Tuning a nanobody against the endonuclease VapC

The target was VapC, a tRNA(fMet)-specific endonuclease from Methanomicrobia, or possibly one domain of it: MKSYKPMVAVDTSAIVKWFKIEENRESALKLRSWTEEGEITLVISAILPSECARGLKKAGWENKEIYEALDLLDRITNLCAIDLIPVDRLVVKSAQALVVEQNLYSADAIHAATAILTGSDFFVSSDAHHTKKSLEEYMENKGVKVLKLSEIERIEEE

The starting binder was a nanobody of 116 residues: QVQLQESGGGLVQAGGSLRLSCAASGNVSSINAMGWYRQAPGKEREFVAGIFREITSYADSVKGRFTISRDNAKNTVYLQMNSLKPEDTAVYYCAALFANEFDPYWGQGTQVTVSS

Predicted starting complex, target first:
Amino acid sequence: MKSYKPMVAVDTSAIVKWFKIEENRESALKLRSWTEEGEITLVISAILPSECARGLKKAGWENKEIYEALDLLDRITNLCAIDLIPVDRLVVKSAQALVVEQNLYSADAIHAATAILTGSDFFVSSDAHHTKKSLEEYMENKGVKVLKLSEIERIEEE
Amino acid sequence: QVQLQESGGGLVQAGGSLRLSCAASGNVSSINAMGWYRQAPGKEREFVAGIFREITSYADSVKGRFTISRDNAKNTVYLQMNSLKPEDTAVYYCAALFANEFDPYWGQGTQVTVSS
């Protein structure tokens, strides 16, 4: 039986939009607002802040600005009920199987494994991040509904 | 602390063009990114275009018709809107985002009305 407070796992493609002016930023900010208001529990891998730093670096941010963004992310993860999940041996073994069976990049596999192993109700990525259909089916068989950022209003429908 | 003042809105026939301007004042050196949003009556505010340094992004609905640019000497961001459609009718808002804040600063908005 699922609770009234959904657990929502996210990958870096969704969270990095908190820092950029681009399409679907408002949906990403809605996840933040729902977390701050206690409407959901946000589940993120411990690798996510480092991936955010890389994404901002690739986008051309200066080092000072990147550190400012990382401090902001640290602040929200400390103030909100955000489950920051370590990449322990169990997560690693699960991710390895996903890399092999689903032909995923290692970081993508870690995010998916984190969602599955925490028993998250949803897994959210940006609309531009391609999630393989076979991975979606696998995760749904494990009880994790895969959504794009543009679809997050469906979280309220369940 | 920044102030954003939009200008350039108005009434235009479908197929026409307008250029919006957003002048920034105050702590302009700390602005990380700027952009344009719009809100039509009865709808949520939606992303239109963003600019960070030389990197631009556009909503699919305006790609190829709208161009965002900026003049750093004037601390001004522009939105050139070509091939306007009645669906583009909205209040257009300028936004400025600092690296250390989630919420952007907003202008007061400028009305764009596209008649058929």

Residues are numbered sequentially along each chain, without an antibody numbering scheme. All the structures and binding effects that follow came from computation, and none was measured.

The site on VapC was built from two loops and the helices around them. One loop ran from K20 to E23, just after W18 and F19, and the other from G60 to E62, just after A59. The helices added R25, E26 and R32 on one stretch, and E65, E68, L72, R75 and I76 on another.

In the starting model, the nanobody's A33, Y37, F47 and L97 gathered around the target's I21, and its N32, F52 and A99 lay against the target's W61. In CDR3, F102 sat among the target's W18, F19, R32, L72 and I76. Two salt bridges crossed the interface, from the binder's R53 to E62 and from its D103 to R32. A script chose the mutations, and each variant was built on the running best and compared with it.

1. G50R, in CDR2, was predicted to destabilize the complex severely. The glycine had only grazed the target's I21, and with arginine in its place the nanobody could not be positioned reliably, so there were no new contacts to read. A likely explanation is that a long, charged side chain had no room so close to I21. The starting design remained the running best.

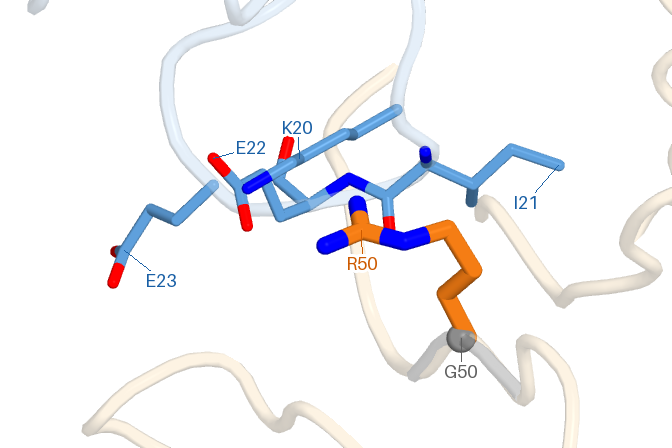
G50R laid onto the earlier design's pose, with the old side chain in gray, the new one in orange and the target's K20, I21, E22 and E23 in blue. Each close-up shows one of several predicted models, with close polar atoms joined by dashes; the text follows the consensus of the predictions, so the two can differ.

2. N32D, in CDR1, gave much weaker predicted binding. The asparagine had rested against the target's W61 and hydrogen-bonded to E65, while the variant yielded no trustworthy model of the complex. Aspartate is nearly the same shape, but it trades a hydrogen-bond donor for a negative charge, which would probably be unwelcome beside a glutamate. N32 was kept.

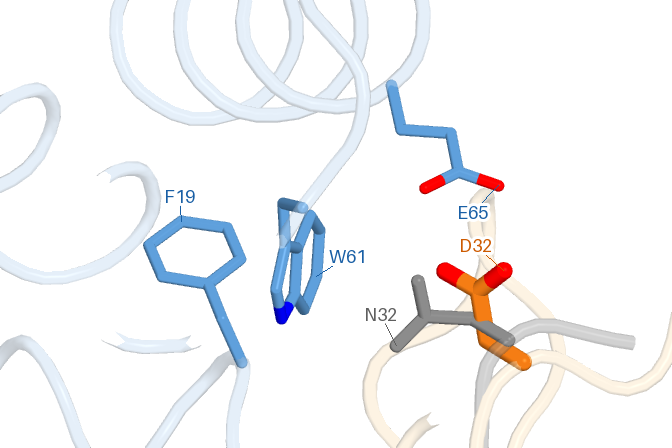
N32D, shown with the target's F19, W61 and E65.

3. A33E, next door in CDR1, was predicted to stabilize the complex. The alanine had touched only the target's I21. Glutamate reached K20, I21 and W61, and made hydrogen bonds to the I21 backbone and to W61. Elsewhere, the binder's N32 lost its hydrogen bond to E65, and its S57 lost one to the I21 backbone. Tying the two target loops together with one side chain apparently outweighed those costs, and this variant became the running best.

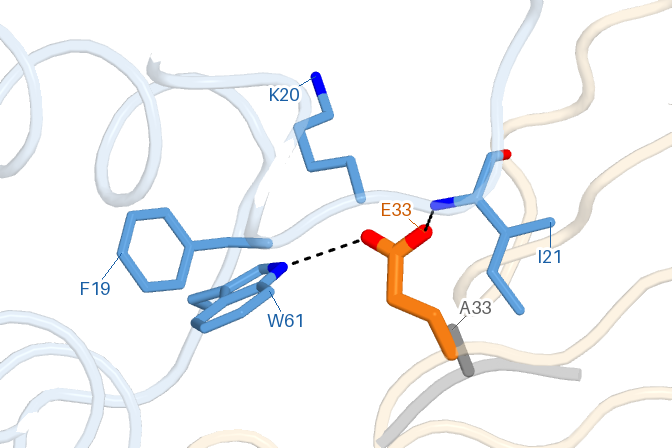
A33E, shown with the target's F19, K20, I21 and W61.

4. G35M, also in CDR1, brought a large predicted loss. Like G50, this glycine had made only glancing contact with the target's I21, and its replacement left the binding mode uncertain. A thin contact can look like a space waiting to be filled, but here the absence of a side chain may have been what let I21 settle against the nanobody. The glycine stayed.

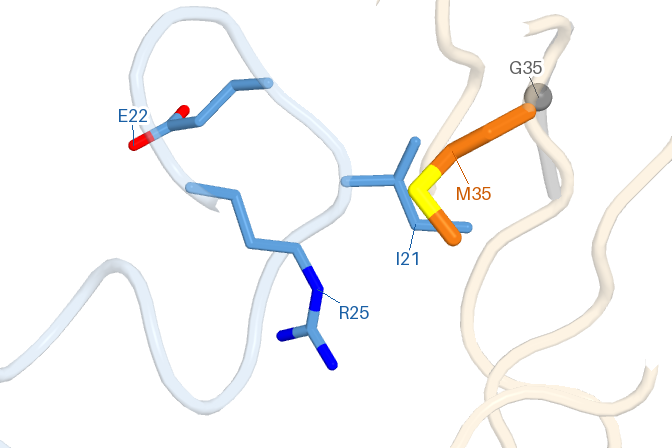
G35M laid onto the earlier design's pose, with the target's I21, E22 and R25.

5. With N100V, in CDR3, predicted binding was far weaker. The asparagine had brushed the target's E68, L72 and R75, and the valine variant had no dependable placement. Such light contacts did little to explain so large an effect. Asparagine tolerates backbone angles that valine does not, so the shape of the loop may have been involved. The mutation was dropped.

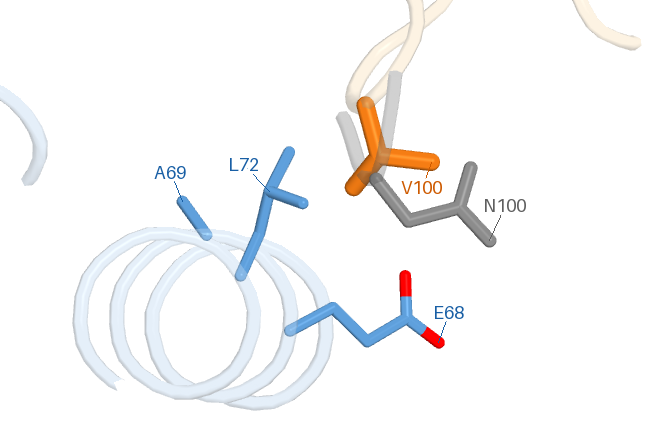
N100V, shown with the target's E68, A69 and L72.

6. N100E, at the same position, was predicted to destabilize the complex greatly. Again no convincing arrangement replaced the light contacts with the target's E68, L72 and R75. Repulsion from E68 could have contributed, but neutral valine had also fared badly, which suggested that losing asparagine was itself part of the cost. The running best still carried A33E alone.

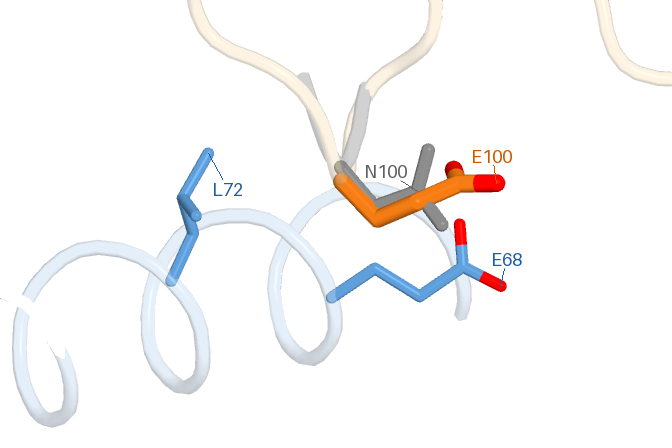
N100E, shown with the target's E68 and L72.

7. E33D produced a large predicted loss. Aspartate kept the contact with the target's I21 and the hydrogen bond to its backbone, but it no longer reached K20 or W61, and the hydrogen bond to W61 was gone. The charge was unchanged and the side chain just one carbon shorter, so the position seemed to need enough length to span both loops. E33 was retained.

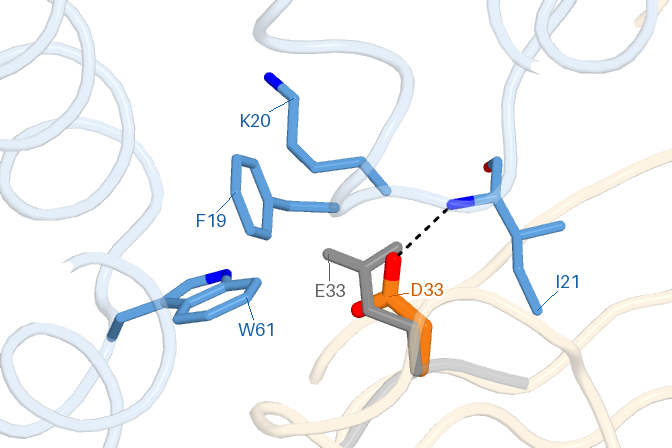
E33D, shown with the target's F19, K20, I21 and W61.

8. L97A, at the base of CDR3, made predicted binding much weaker. In the running best, this leucine lay against the target's F19, I21 and R25. With alanine, the model could not settle on a way for the two proteins to meet. Cutting the side chain back to a methyl group probably removed support from the middle of the interface, and the mutation went no further.

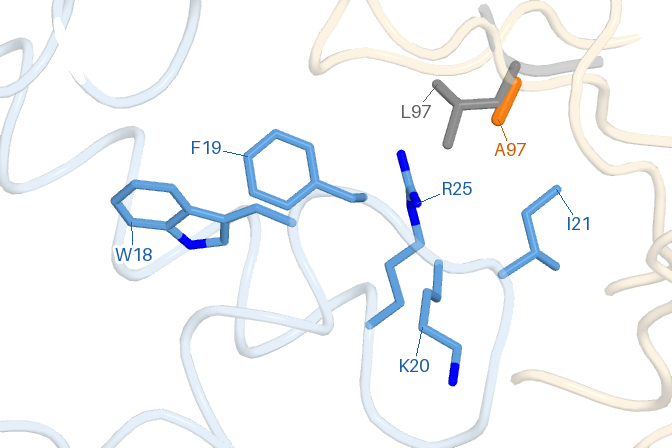
L97A, shown with the target's W18, F19, K20, I21 and R25.

9. I55R, in CDR2, gave a predicted gain. The isoleucine had simply leaned on the target's A59. Arginine kept that contact and added a hydrogen bond to the A59 backbone. Carbonyl groups at the end of a helix often lack partners, and a long, positively charged donor suits them, which may account for the improvement. The running best was now A33E/I55R.

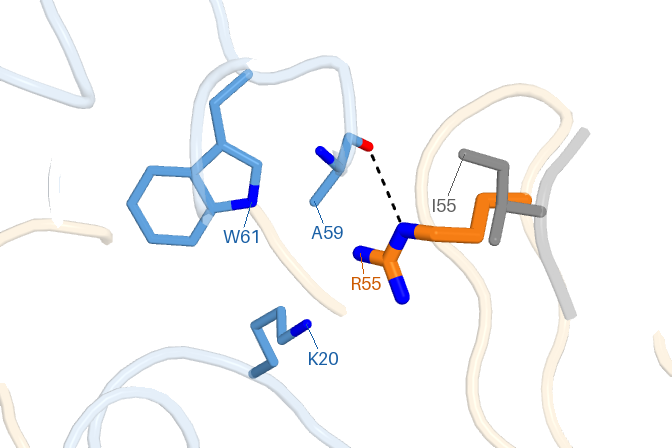
I55R, shown with the target's K20, A59 and W61.

10. L97I was predicted to destabilize the complex sharply. Isoleucine still met the target's I21 and R25, but it lost the contact that leucine had made with F19. The two side chains have the same composition, but isoleucine branches closer to the backbone. Together with the alanine result, this suggested that reaching F19 mattered more than being hydrophobic. The running best was unchanged.

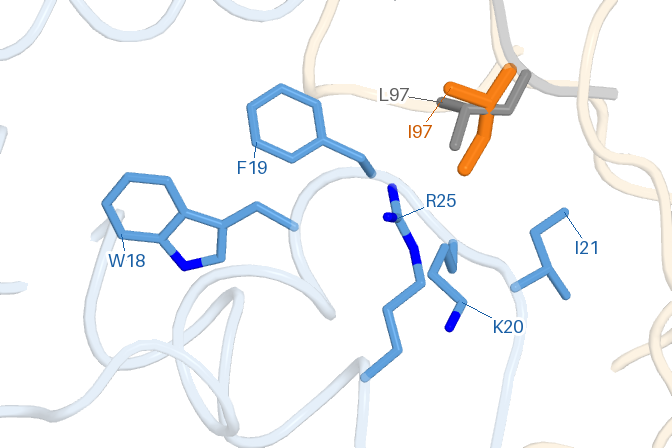
L97I, shown with the target's W18, F19, K20, I21 and R25.

11. D103E, in CDR3, left predicted binding about the same. The aspartate had formed a salt bridge with the target's R32, whereas the longer glutamate found no lasting partner on the target. That bridge therefore seemed to contribute little, as is common for ion pairs that compete with water. With nothing gained, D103 stayed.

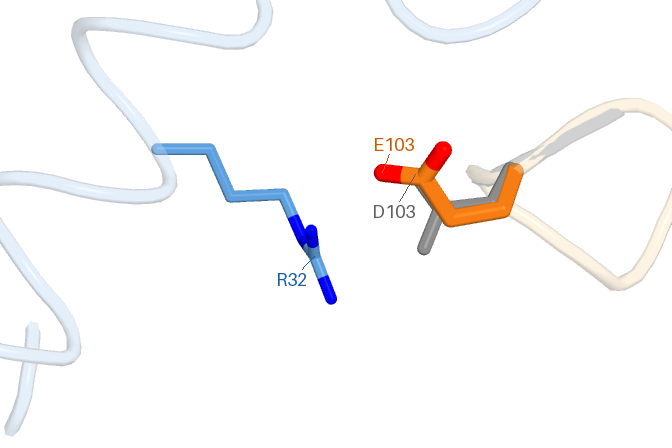
D103E, shown with the target's R32.

12. For E33Y, predicted binding was far weaker. Tyrosine touched the same target residues as glutamate, K20, I21 and W61, but made neither of its hydrogen bonds. Nearby, the binder's L97 exchanged its contact with F19 for one with K20, and its R55 gained a hydrogen bond to the backbone of the target's K58. Aspartate had offered the charge without the reach, and tyrosine the reach without the hydrogen bonds. Glutamate appeared to suit the position by combining them, and it was kept.

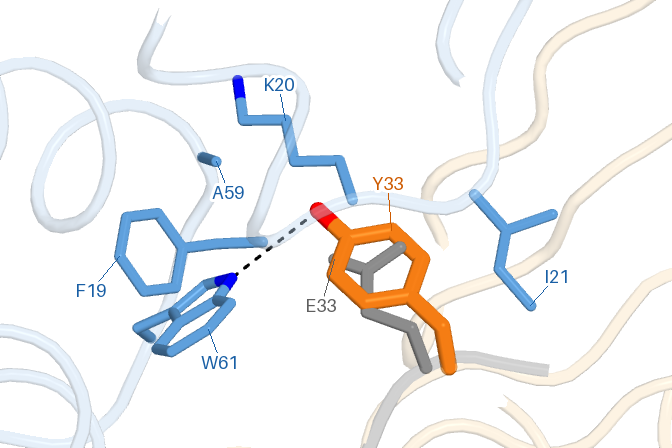
E33Y, shown with the target's F19, K20, I21, A59 and W61.

13. L97K was predicted to stabilize the complex. Lysine preserved the leucine's contacts with the target's F19, I21 and R25, and added a hydrogen bond to the F19 backbone. The binder's N32 also regained its hydrogen bond to E65. The new positive charge lay close to the target's R25, but any repulsion was apparently outweighed. Lysine's hydrocarbon stem can stand in for leucine while its tip donates a hydrogen bond, and this fitted the idea that position 97 needed to reach F19. The running best became A33E/I55R/L97K.

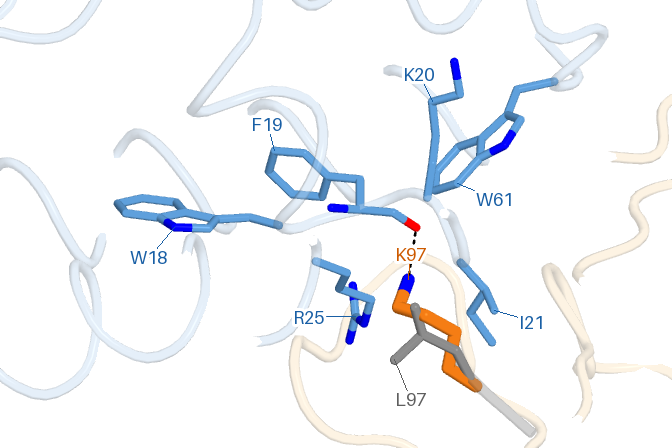
L97K, shown with the target's W18, F19, K20, I21, R25 and W61.

14. F52T, in CDR2, led to a predicted loss. The phenylalanine had covered the target's G60 and W61, while threonine instead touched A59 and hydrogen-bonded to its backbone. The neighboring binder residues shifted too: R53 came against G60, and E54 made a backbone-to-backbone hydrogen bond with A59. R55 was no longer close to the like-charged K20 but lost its own bond to A59, and N32 touched E65 without hydrogen-bonding to it. The new contacts apparently did not make up for the aromatic ring and the lost bonds, so F52 was retained.

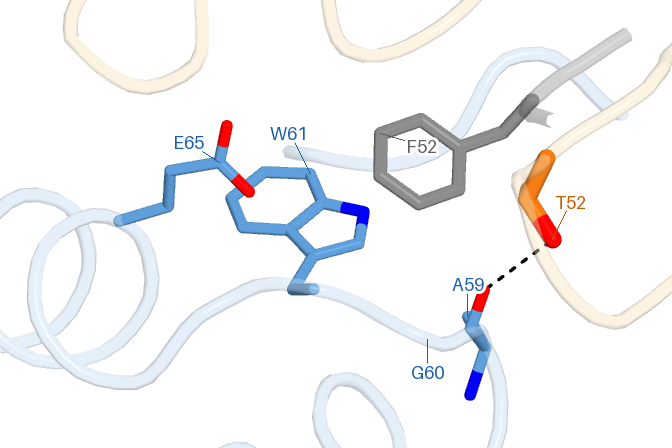
F52T, shown with the target's A59, G60, W61 and E65.

15. N100I weakened predicted binding. In the running best, the asparagine rested against the target's E68, and isoleucine did the same, so the contacts did not explain the difference. Asparagine had now been preferred to valine, glutamate and isoleucine, perhaps for its small, neutral amide or its effect on the CDR3 backbone. N100 was kept.

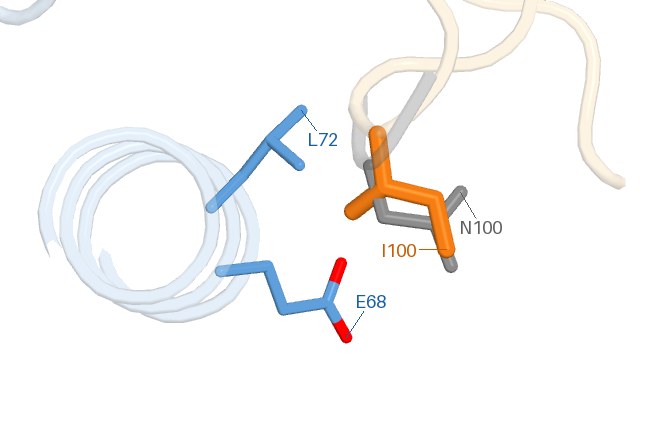
N100I, shown with the target's E68 and L72.

The best design overall was A33E/I55R/L97K, with a confidently modelled interface and much stronger predicted binding than the start: QVQLQESGGGLVQAGGSLRLSCAASGNVSSINEMGWYRQAPGKEREFVAGIFRERTSYADSVKGRFTISRDNAKNTVYLQMNSLKPEDTAVYYCAAKFANEFDPYWGQGTQVTVSS

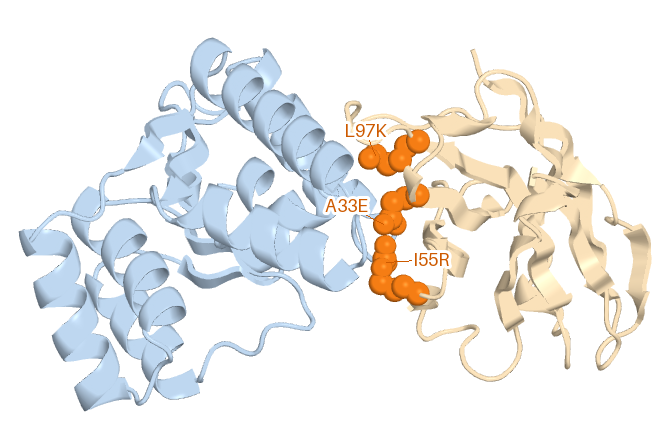
The whole final complex, with the target in pale blue, the binder in pale orange and the side chains that differ from the start as orange spheres.

So what did this target want from a binder? The predictions favored long side chains that kept existing contacts and added a hydrogen bond to the target's backbone. At binder position 33 that meant glutamate, bridging I21 and W61. At 97 it meant lysine, reaching F19, and at 55 arginine, reaching A59. They also favored an aromatic ring at 52 over G60 and W61, and neutral asparagines at 32 and 100. The binder's Y37 and F47 beside I21, its R53 salt bridges to E62 and E65, and its F102 in the largely hydrophobic patch completed the modelled interface, though none of these was varied. The salt bridge from position 103 appeared dispensable.

The predictions argued against bulky replacements for the binder's glycines at 35 and 50, and against acidic residues at 32 and 100, near the target's glutamates. They also disfavored swapping the asparagine at 100 for a branched hydrophobic residue, or using a side chain at 33 or 97 that fell short of its partners, however conservative the mutation looked.